Researcher: The target is a bacterial toxin: MSSGKTRQYRLSPRALSDLDDIWRYTAETRSIEQADQYIDELVRMLATIAAMPTLARECSEFTPPVRIHLHEGRLIVYRIADDHVAILRLLGGRQDWVSILKSADL

The starting design is a nanobody: EVQLVESGGGLVQPGGSLTLSCAASGFTGDYLYQAWYRQAPGKKRELVAAITYGGRIFYMDSVKGRFTISRDNAKNSVYLQMNSLRAEDTAVYYCARKYVGPTATISWGQGTLVTVSS

Structure prediction before any mutation:
């Protein structure tokens, strides 16, 4: 990767686990090739978010506040840190994501 | 910048066993899975077995029950135990890591040849 001044993203441990689950599900139900392709698509979107981190509004109803970007049925939950964008979760739209995000304060 | 080095390939008779090893060194970054792929002459490279960062394991159908992927995090190594080998298992086997950094990439080892022949 060439050096750049663009803010980078970092995956939380839970976000990496979300990607693990996404890859496994897609590999088991579709194909390995499609699973890798879908992960590649998500990673490109994470890079786009890192380059334009204020694209999604901050949702203050959560503690701490988070930003949520919807990409083709996948909710990418993140926050802006001083030197990076912290990717917190990658959730499915059919999951009870509101309850998931509210319980993270516990 | 990660370097993946396979070892353990060789010639074996049908029904035999081999253990492949892959040692990783250098930058390791955030990865999604470590895997063994194989490529037989004239065929596409195919995933044989994978172990995800979280420890979940996947096998292609034709090797289930015969091959076992495992890892030793202290040695930064991944292994493939191959039992009940068949002629169709003949291939160059590659260790791989799929990364999930700013650009998703797969890093490959140099490969180790497994030949199953009478």
């Amino acid at each position: 990767m060439s050096s750049g001044k663009t803010r980078q993203y970092r995956l939380s441990p839970r976000a990496l686990s979300d990607l693990d689950d996404i890859w496994r599900y897609t590999a088991e139900t579709r194909s390995i090739e499609q699973a890798d392709q879908y992960i590649d698509e998500l990673v490109r979107m994470l890079a786009t978010i890192a380059a334009m981190p204020t694209l999604a509004r901050e949702c203050s109803e959560f503690t701490p506040p988070v930003r949520i970007h919807l990409h083709e049925g996948r909710l990418i939950v993140y926050r802006i840190a001083d030197d990076h964008v912290a990717i917190l979760r990658l959730l499915g739209g059919r999951q009870d994501w509101v309850s998931i995000l509210k319980s993270a304060d516990l | 910048e990660v370097q993946l080095v396979e070892s353990g390939g060789g010639l074996v008779q049908p029904g035999g066993s081999l253990t492949l090893s892959c040692a990783a060194s250098g930058f390791t970054g955030d990865y999604l899975y470590q895997a063994w792929y194989r490529q037989a002459p004239g065929k596409k490279r195919e995933l044989v077995a994978a172990i995800t960062y979280g420890g979940r394991i996947f096998y292609m159908d034709s090797v289930k029950g015969r091959f076992t992927i495992s890892r030793d995090n202290a040695k930064n190594s991944v292994y493939l135990q191959m039992n009940s080998l068949r002629a169709e298992d003949t291939a160059v086997y590659y260790c791989a890591r799929k990364y999930v950094g700013p650009t998703a990439t797969i890093s490959w080892g140099q490969g180790t040849l497994v030949t199953v022949s009478s």

How does it sit on the toxin?

Modeller: All structures and effects on binding described here are computational predictions, not experimental measurements. The nanobody sits mostly against helices. With each chain numbered sequentially, not by an antibody scheme, Leu32 and Tyr33 of CDR1 and Thr52 and Phe58 of CDR2 gather around toxin Trp23. Tyr33 hydrogen-bonds to toxin Asp36, and Thr52 to toxin Asp20. In CDR3, Lys98 forms a salt bridge with toxin Asp40, while the backbones of Val100 and Gly101 bond to Tyr9 on a toxin strand.

Researcher: Taking that as the template, what does F58W+K98R+A104R do?

Modeller: The modelled interaction gets weaker. Trp58 stays against toxin Trp23 and Ile32 but loses Glu28. Arg98 adds a salt bridge to toxin Asp36 while leaving Ile39, and Arg104 gives up alanine's contact with toxin Val43. The new charge pairing may not repay the lost hydrophobic packing.

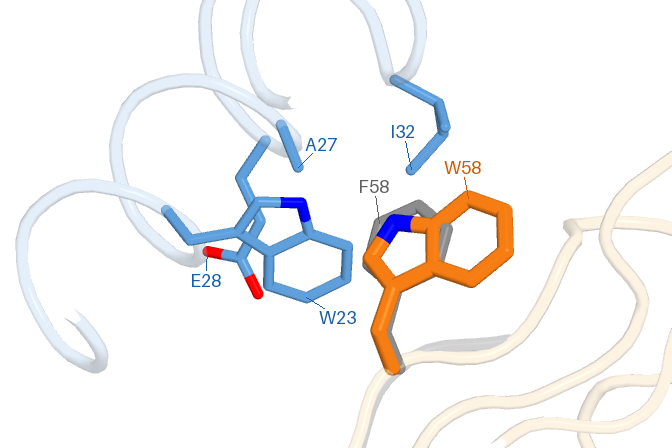
F58W near toxin Trp23, Ala27, Glu28 and Ile32, with the old side chain gray, the new one orange and target residues blue. Dashes in these pictures mark polar contacts in a single prediction; only those that persist from model to model count as bonds in the text.

Researcher: What about Y53F+I57T+P102G?

Modeller: This mutant is favored by the calculation and becomes the template. Phe53 rests on toxin Leu16 as tyrosine did, and position 57 has no steady contact either way. Pro102 only grazed toxin Tyr9, whereas Gly102 takes over the backbone hydrogen bond from Gly101. A more flexible CDR3 may fit the strand better, though no mutation is isolated.

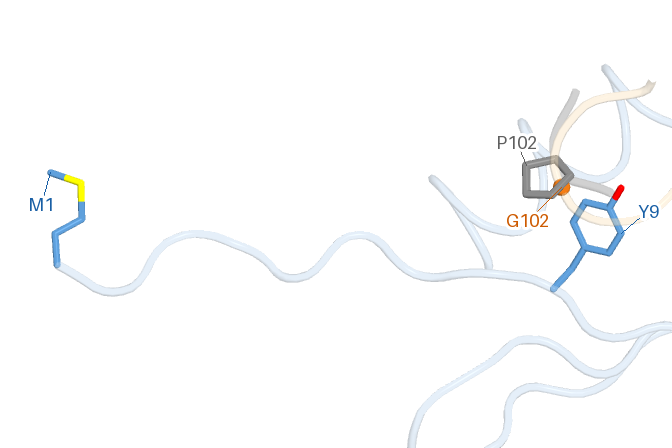
P102G with toxin Met1 and Tyr9.

Researcher: And Y31D+L32F+F53W?

Modeller: It is predicted to be very harmful. In CDR1, Asp31 loses a faint touch on toxin Leu16, and Phe32 keeps leucine's partners. Trp53 reaches toxin Pro13 as well as Leu16. These contacts do not explain so large a loss.

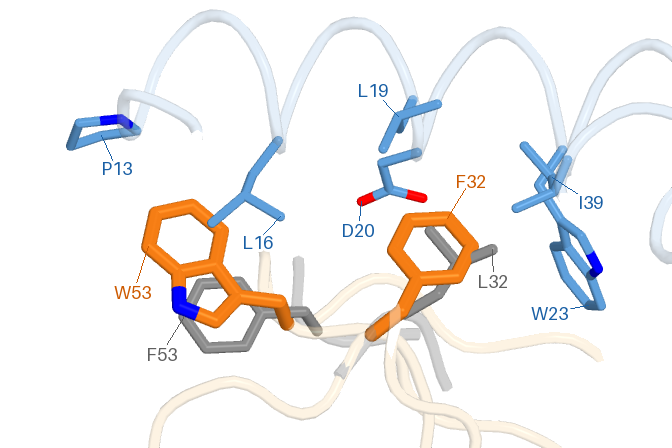
L32F and F53W among toxin Pro13, Leu16, Leu19, Asp20, Trp23 and Ile39.

Researcher: How does Y33F+F58L fare?

Modeller: The modelled interaction gets much weaker. Without the hydroxyl, Phe33 cannot hydrogen-bond to toxin Asp36, and it only skims Trp23. Leu58 adds contact with toxin Trp23 and Ala27, but the nanobody's Leu32 and Val100 lose some packing. The missing hydrogen bond is a plausible cause.

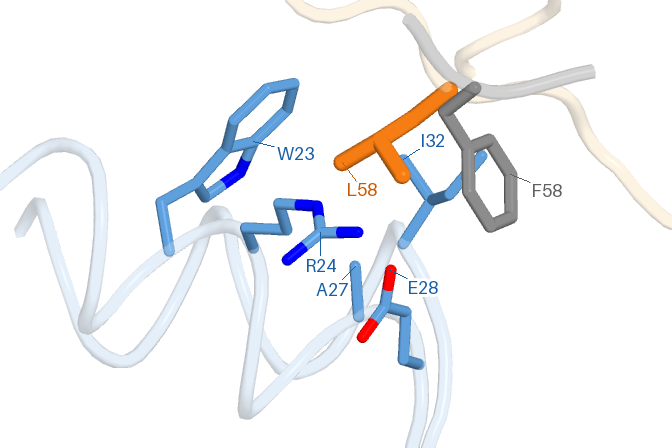
F58L beside toxin Trp23, Ala27, Glu28 and Ile32.

Researcher: What happens with G54D+G102P?

Modeller: The calculation disfavors it. In CDR2, Gly54's backbone bond to toxin Asp20 gives way to a carboxylate near that acid, where repulsion is likely. Pro102, which has no amide hydrogen, loses the backbone bond to toxin Tyr9. Either change could account for the result.

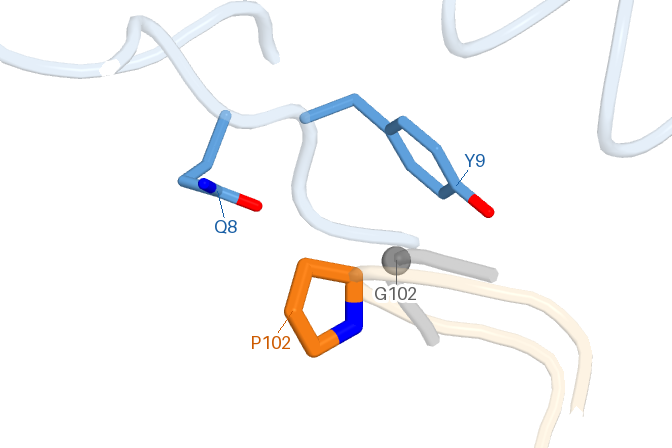
G102P next to toxin Gln8 and Tyr9.

Researcher: And D30V+G101S?

Modeller: The pair is predicted to be beneficial, and both mutations join the template. Asp30 in CDR1 hardly reached toxin Leu11 and Leu16, while Val30 settles against Leu16. A nonpolar side chain probably suits that patch better than a charge. Ser101 brushes toxin Tyr9 just as glycine did, so its share is unclear.

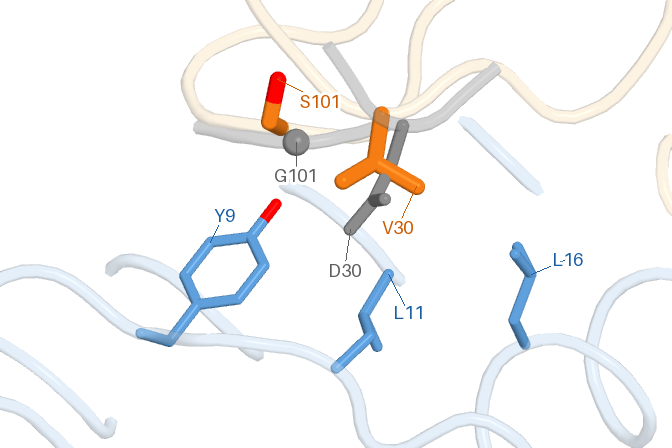
D30V and G101S with toxin Tyr9, Leu11 and Leu16.

Researcher: What does Y33F+F53H give?

Modeller: A much weaker modelled interaction. Phe33 still lies against toxin Trp23, but has neither the hydrogen bond nor the packing with Asp36. His53 stays on toxin Leu16, although its more polar ring may be a poorer partner for leucine.

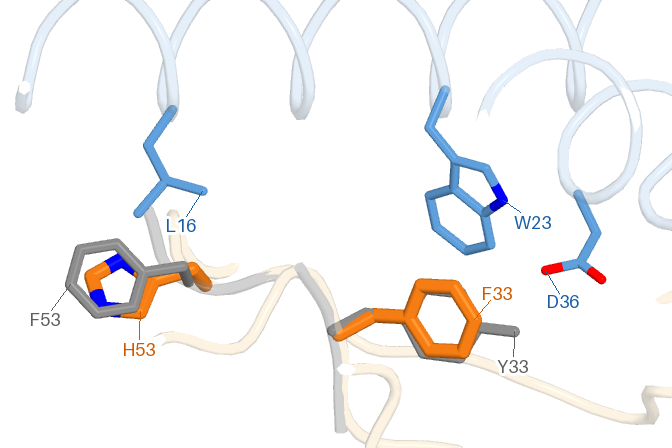
Y33F and F53H with toxin Leu16, Trp23 and Asp36.

Researcher: How about Y31M+R56Q+S101N?

Modeller: That is predicted to be deleterious. In CDR2, Gln56 removes a positive charge beside toxin Arg24, but also the salt bridge to toxin Asp21. Met31 remains marginal, and Asn101 drifts off toxin Tyr9. The nanobody's Leu32 also loses toxin Asp20, Trp23 and Ile39, so the cost may partly be indirect.

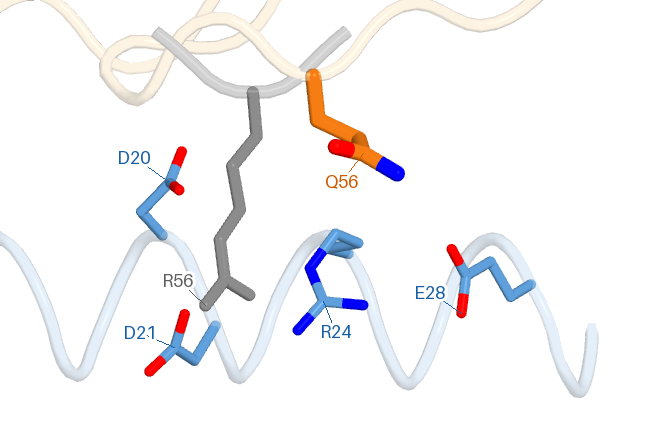
R56Q among toxin Asp20, Asp21, Arg24 and Glu28.

Researcher: And L32W+F58L+S101F?

Modeller: It is strongly disfavored by the calculation. Trp32 finds no new partner for its bulk, the smaller Leu58 loses toxin Ala27 and Glu28, and Phe101 only grazes toxin Tyr9. The nanobody's Val30 and Ala104 lose packing, and Gly102 loses its backbone bond, which suggests a disturbed fit across the site.

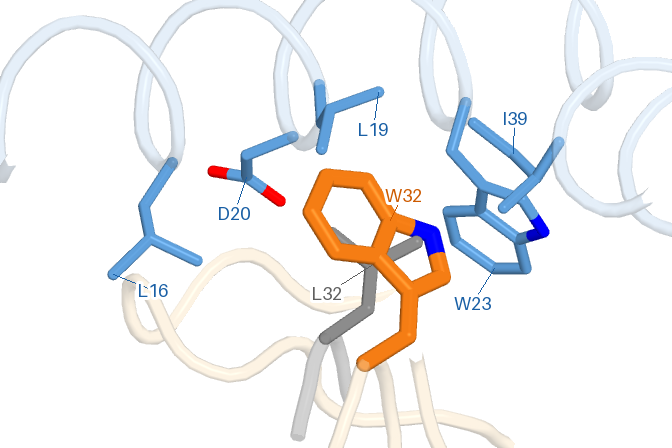
L32W amid toxin Leu16, Leu19, Asp20, Trp23 and Ile39.

Researcher: What is the effect of Y33F+S101W?

Modeller: The modelled interaction becomes far weaker. Trp101 gains packing on toxin Arg10 and Leu11, which serine lacked. Phe33 keeps toxin Trp23 but again lets go of Asp36, and the added CDR3 contact apparently cannot compensate.

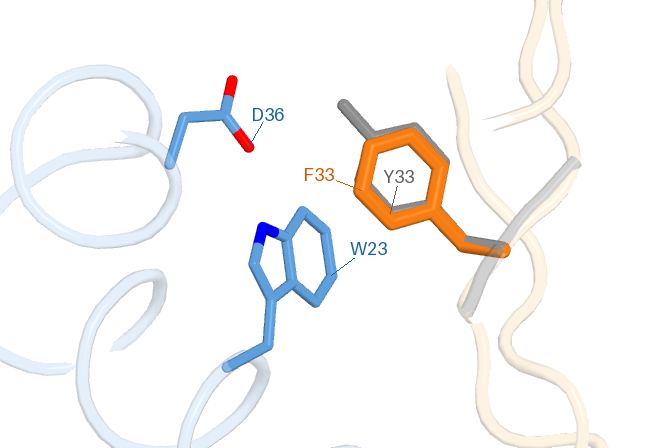
Y33F with toxin Trp23 and Asp36.

Researcher: What about R56G+Y99N?

Modeller: The modelled interaction gets stronger, and this mutant is the new template. Gly56 gives up the salt bridge to toxin Asp21 but takes both charge and bulk away from toxin Arg24, which now meets the nanobody's Thr52. Glutamine also removed the charge, so the extra room may matter, though that mutant carried other changes. Asn99 in CDR3, like the tyrosine before it, has no steady contact, yet could contribute indirectly.

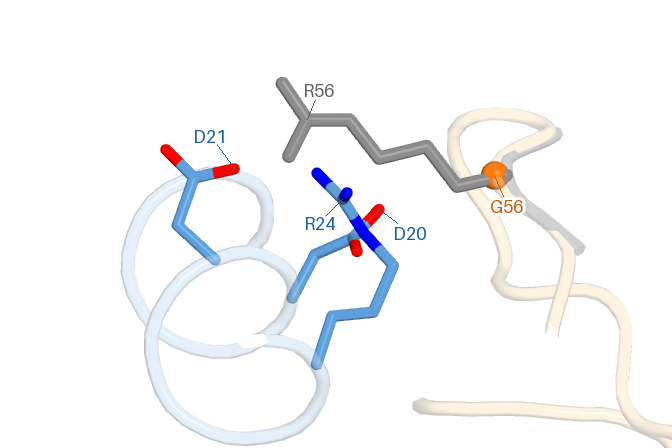
R56G near toxin Asp20, Asp21 and Arg24.

Researcher: And L32Q+Y33K?

Modeller: It is predicted to be highly deleterious. Leu32 lay against toxin Leu19, Trp23 and Ile39, and polar Gln32 holds none of them. Lys33 stays on toxin Trp23 and forms a salt bridge with Asp36, but that seems a poor exchange for the aromatic ring and the leucine's packing.

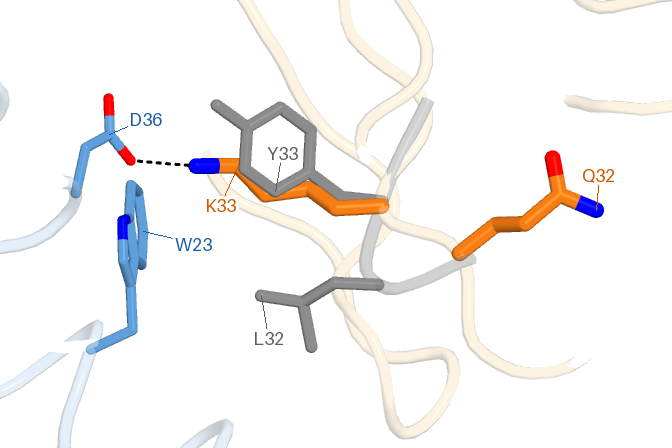
L32Q and Y33K with toxin Trp23 and Asp36, the old binder laid onto the new pose.

Researcher: How does G56R+G102P compare?

Modeller: The calculation disfavors it. Arg56 returns a like charge to the vicinity of toxin Arg24, which loses its contact with the nanobody's Thr52. Pro102 trades the backbone bond to toxin Tyr9 for packing on Val43 and Ala47. This fits the earlier gains with glycine, without separating the two positions.

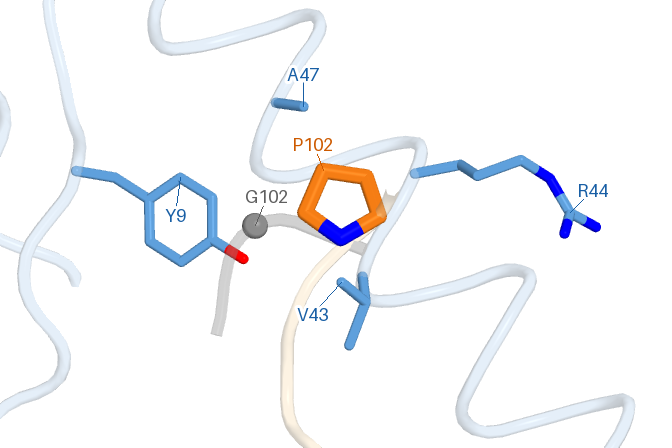
G102P with toxin Tyr9, Val43, Arg44 and Ala47, the old binder overlaid on the new pose.

Researcher: What does T52D+S101F do?

Modeller: It weakens the modelled interaction greatly. Thr52 hydrogen-bonded to toxin Asp20, and Asp52 confronts that residue with another negative charge. This probably outweighs its new salt bridge to toxin Arg24. Phe101, like serine, scarcely meets toxin Tyr9.

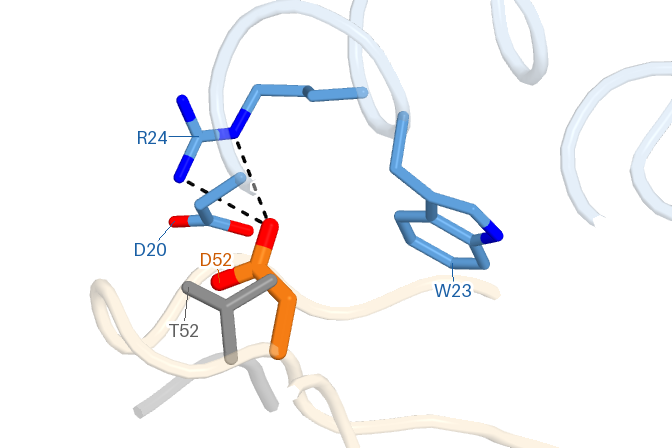
T52D beside toxin Asp20, Trp23 and Arg24.

Researcher: And Y33F+F53L+G102F?

Modeller: The combination is predicted to be very harmful. Leu53 preserves the contact with toxin Leu16. Phe33, however, loses the bond to toxin Asp36, and Phe102 leans on toxin Gln8 instead of bonding to Tyr9. Nonpolar contact seems not to replace these hydrogen bonds.

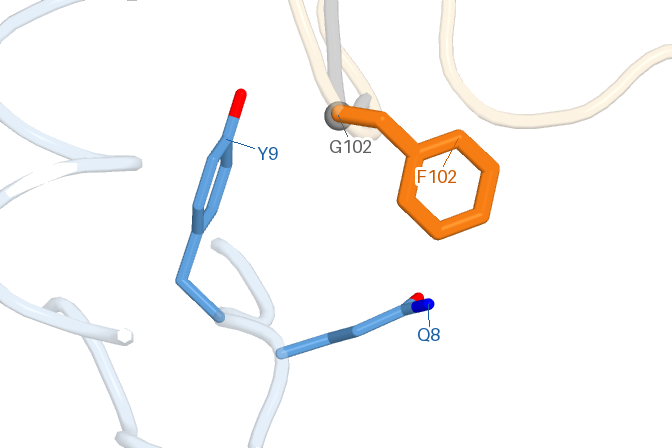
G102F next to toxin Gln8 and Tyr9.

Researcher: What happens with Y33H+G102I?

Modeller: The modelled interaction gets much weaker. Ile102 keeps the backbone bond to toxin Tyr9, so that bond does not require glycine. His33 still touches toxin Trp23 but makes no bond to Asp36, perhaps because it is shorter than tyrosine. That makes position 33 the likelier cause.

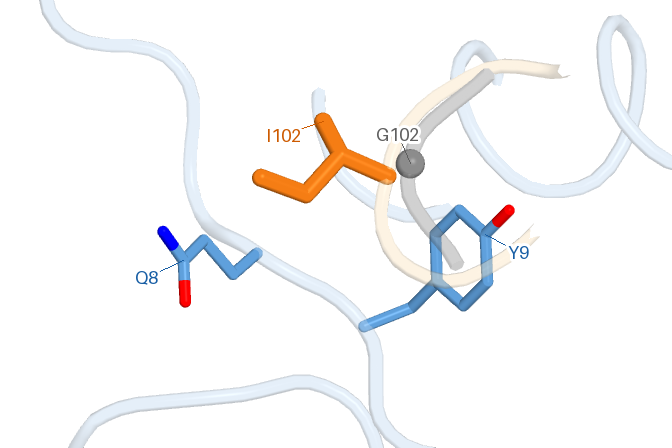
G102I with toxin Gln8 and Tyr9.

Researcher: How about Y33I+T52I?

Modeller: It is heavily disfavored by the calculation. Both isoleucines lie against toxin Trp23, but neither has a hydroxyl, so the side-chain bonds to toxin Asp36 and Asp20 disappear. New backbone bonds from the nanobody's Phe53 and Gly54 to toxin Asp20 apparently do not make up for them.

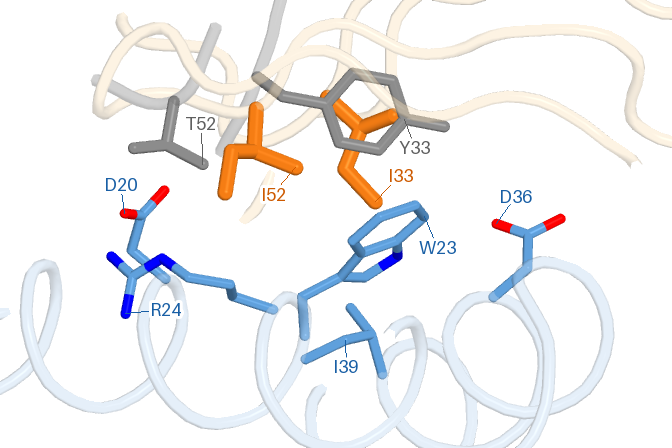
T52I and Y33I among toxin Asp20, Trp23, Arg24, Asp36 and Ile39.

Researcher: And F58T+V100Y?

Modeller: That is predicted to be strongly deleterious. Phe58 spanned toxin Trp23, Ala27, Glu28 and Ile32, whereas little Thr58 reaches only Trp23. Tyr100 keeps toxin Val43 but moves from Leu11 to Leu16 and Leu19, and both it and the nanobody's Gly102 lose their backbone bonds to toxin Tyr9. The large ring may pull CDR3 off the strand.

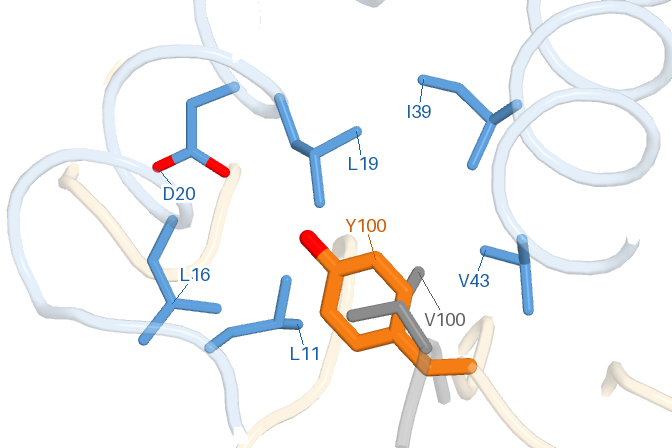
V100Y amid toxin Leu11, Leu16, Leu19, Ile39 and Val43.

Researcher: Which design comes out best overall?

Modeller: The one carrying D30V+Y53F+R56G+I57T+Y99N+G101S+P102G: EVQLVESGGGLVQPGGSLTLSCAASGFTGVYLYQAWYRQAPGKKRELVAAITFGGGTFYMDSVKGRFTISRDNAKNSVYLQMNSLRAEDTAVYYCARKNVSGTATISWGQGTLVTVSS

Its modelled interaction is much stronger than that of the starting design, and its interface is predicted with confidence.

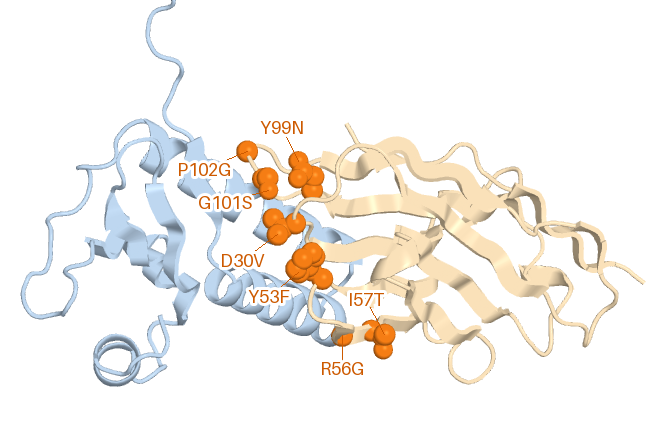
The whole final complex, with the toxin pale blue, the nanobody pale orange and side chains that differ from the start as orange spheres.

Researcher: So what does this target want from a binder?

Modeller: The predictions favor close packing around toxin Trp23, flanked by hydroxyl groups that bond to the toxin's aspartates. On the nanobody, that means Tyr33 for toxin Asp36 and Thr52 for toxin Asp20, with aliphatic Leu32 and aromatic Phe58 completing the cluster. Every mutant that replaces Tyr33 is strongly disfavored. Framework Leu47 covers toxin Ile32, and Lys98 pairs with toxin Asp40. Compact Val100 and Ala104 sit on toxin Val43, while the backbones of Val100 and Gly102 hold toxin Tyr9.

The predicted gains lie around this core: nonpolar side chains at binder positions 30 and 53 against toxin Leu16, and glycines at 56 and 102. The calculation argues against acids at binder positions 52 or 54 near toxin Asp20, a polar or bulky residue at 32, a smaller one at 58, a large ring at 100 and proline at 102. Because the mutations always come in groups, each of these single-position preferences is an inference.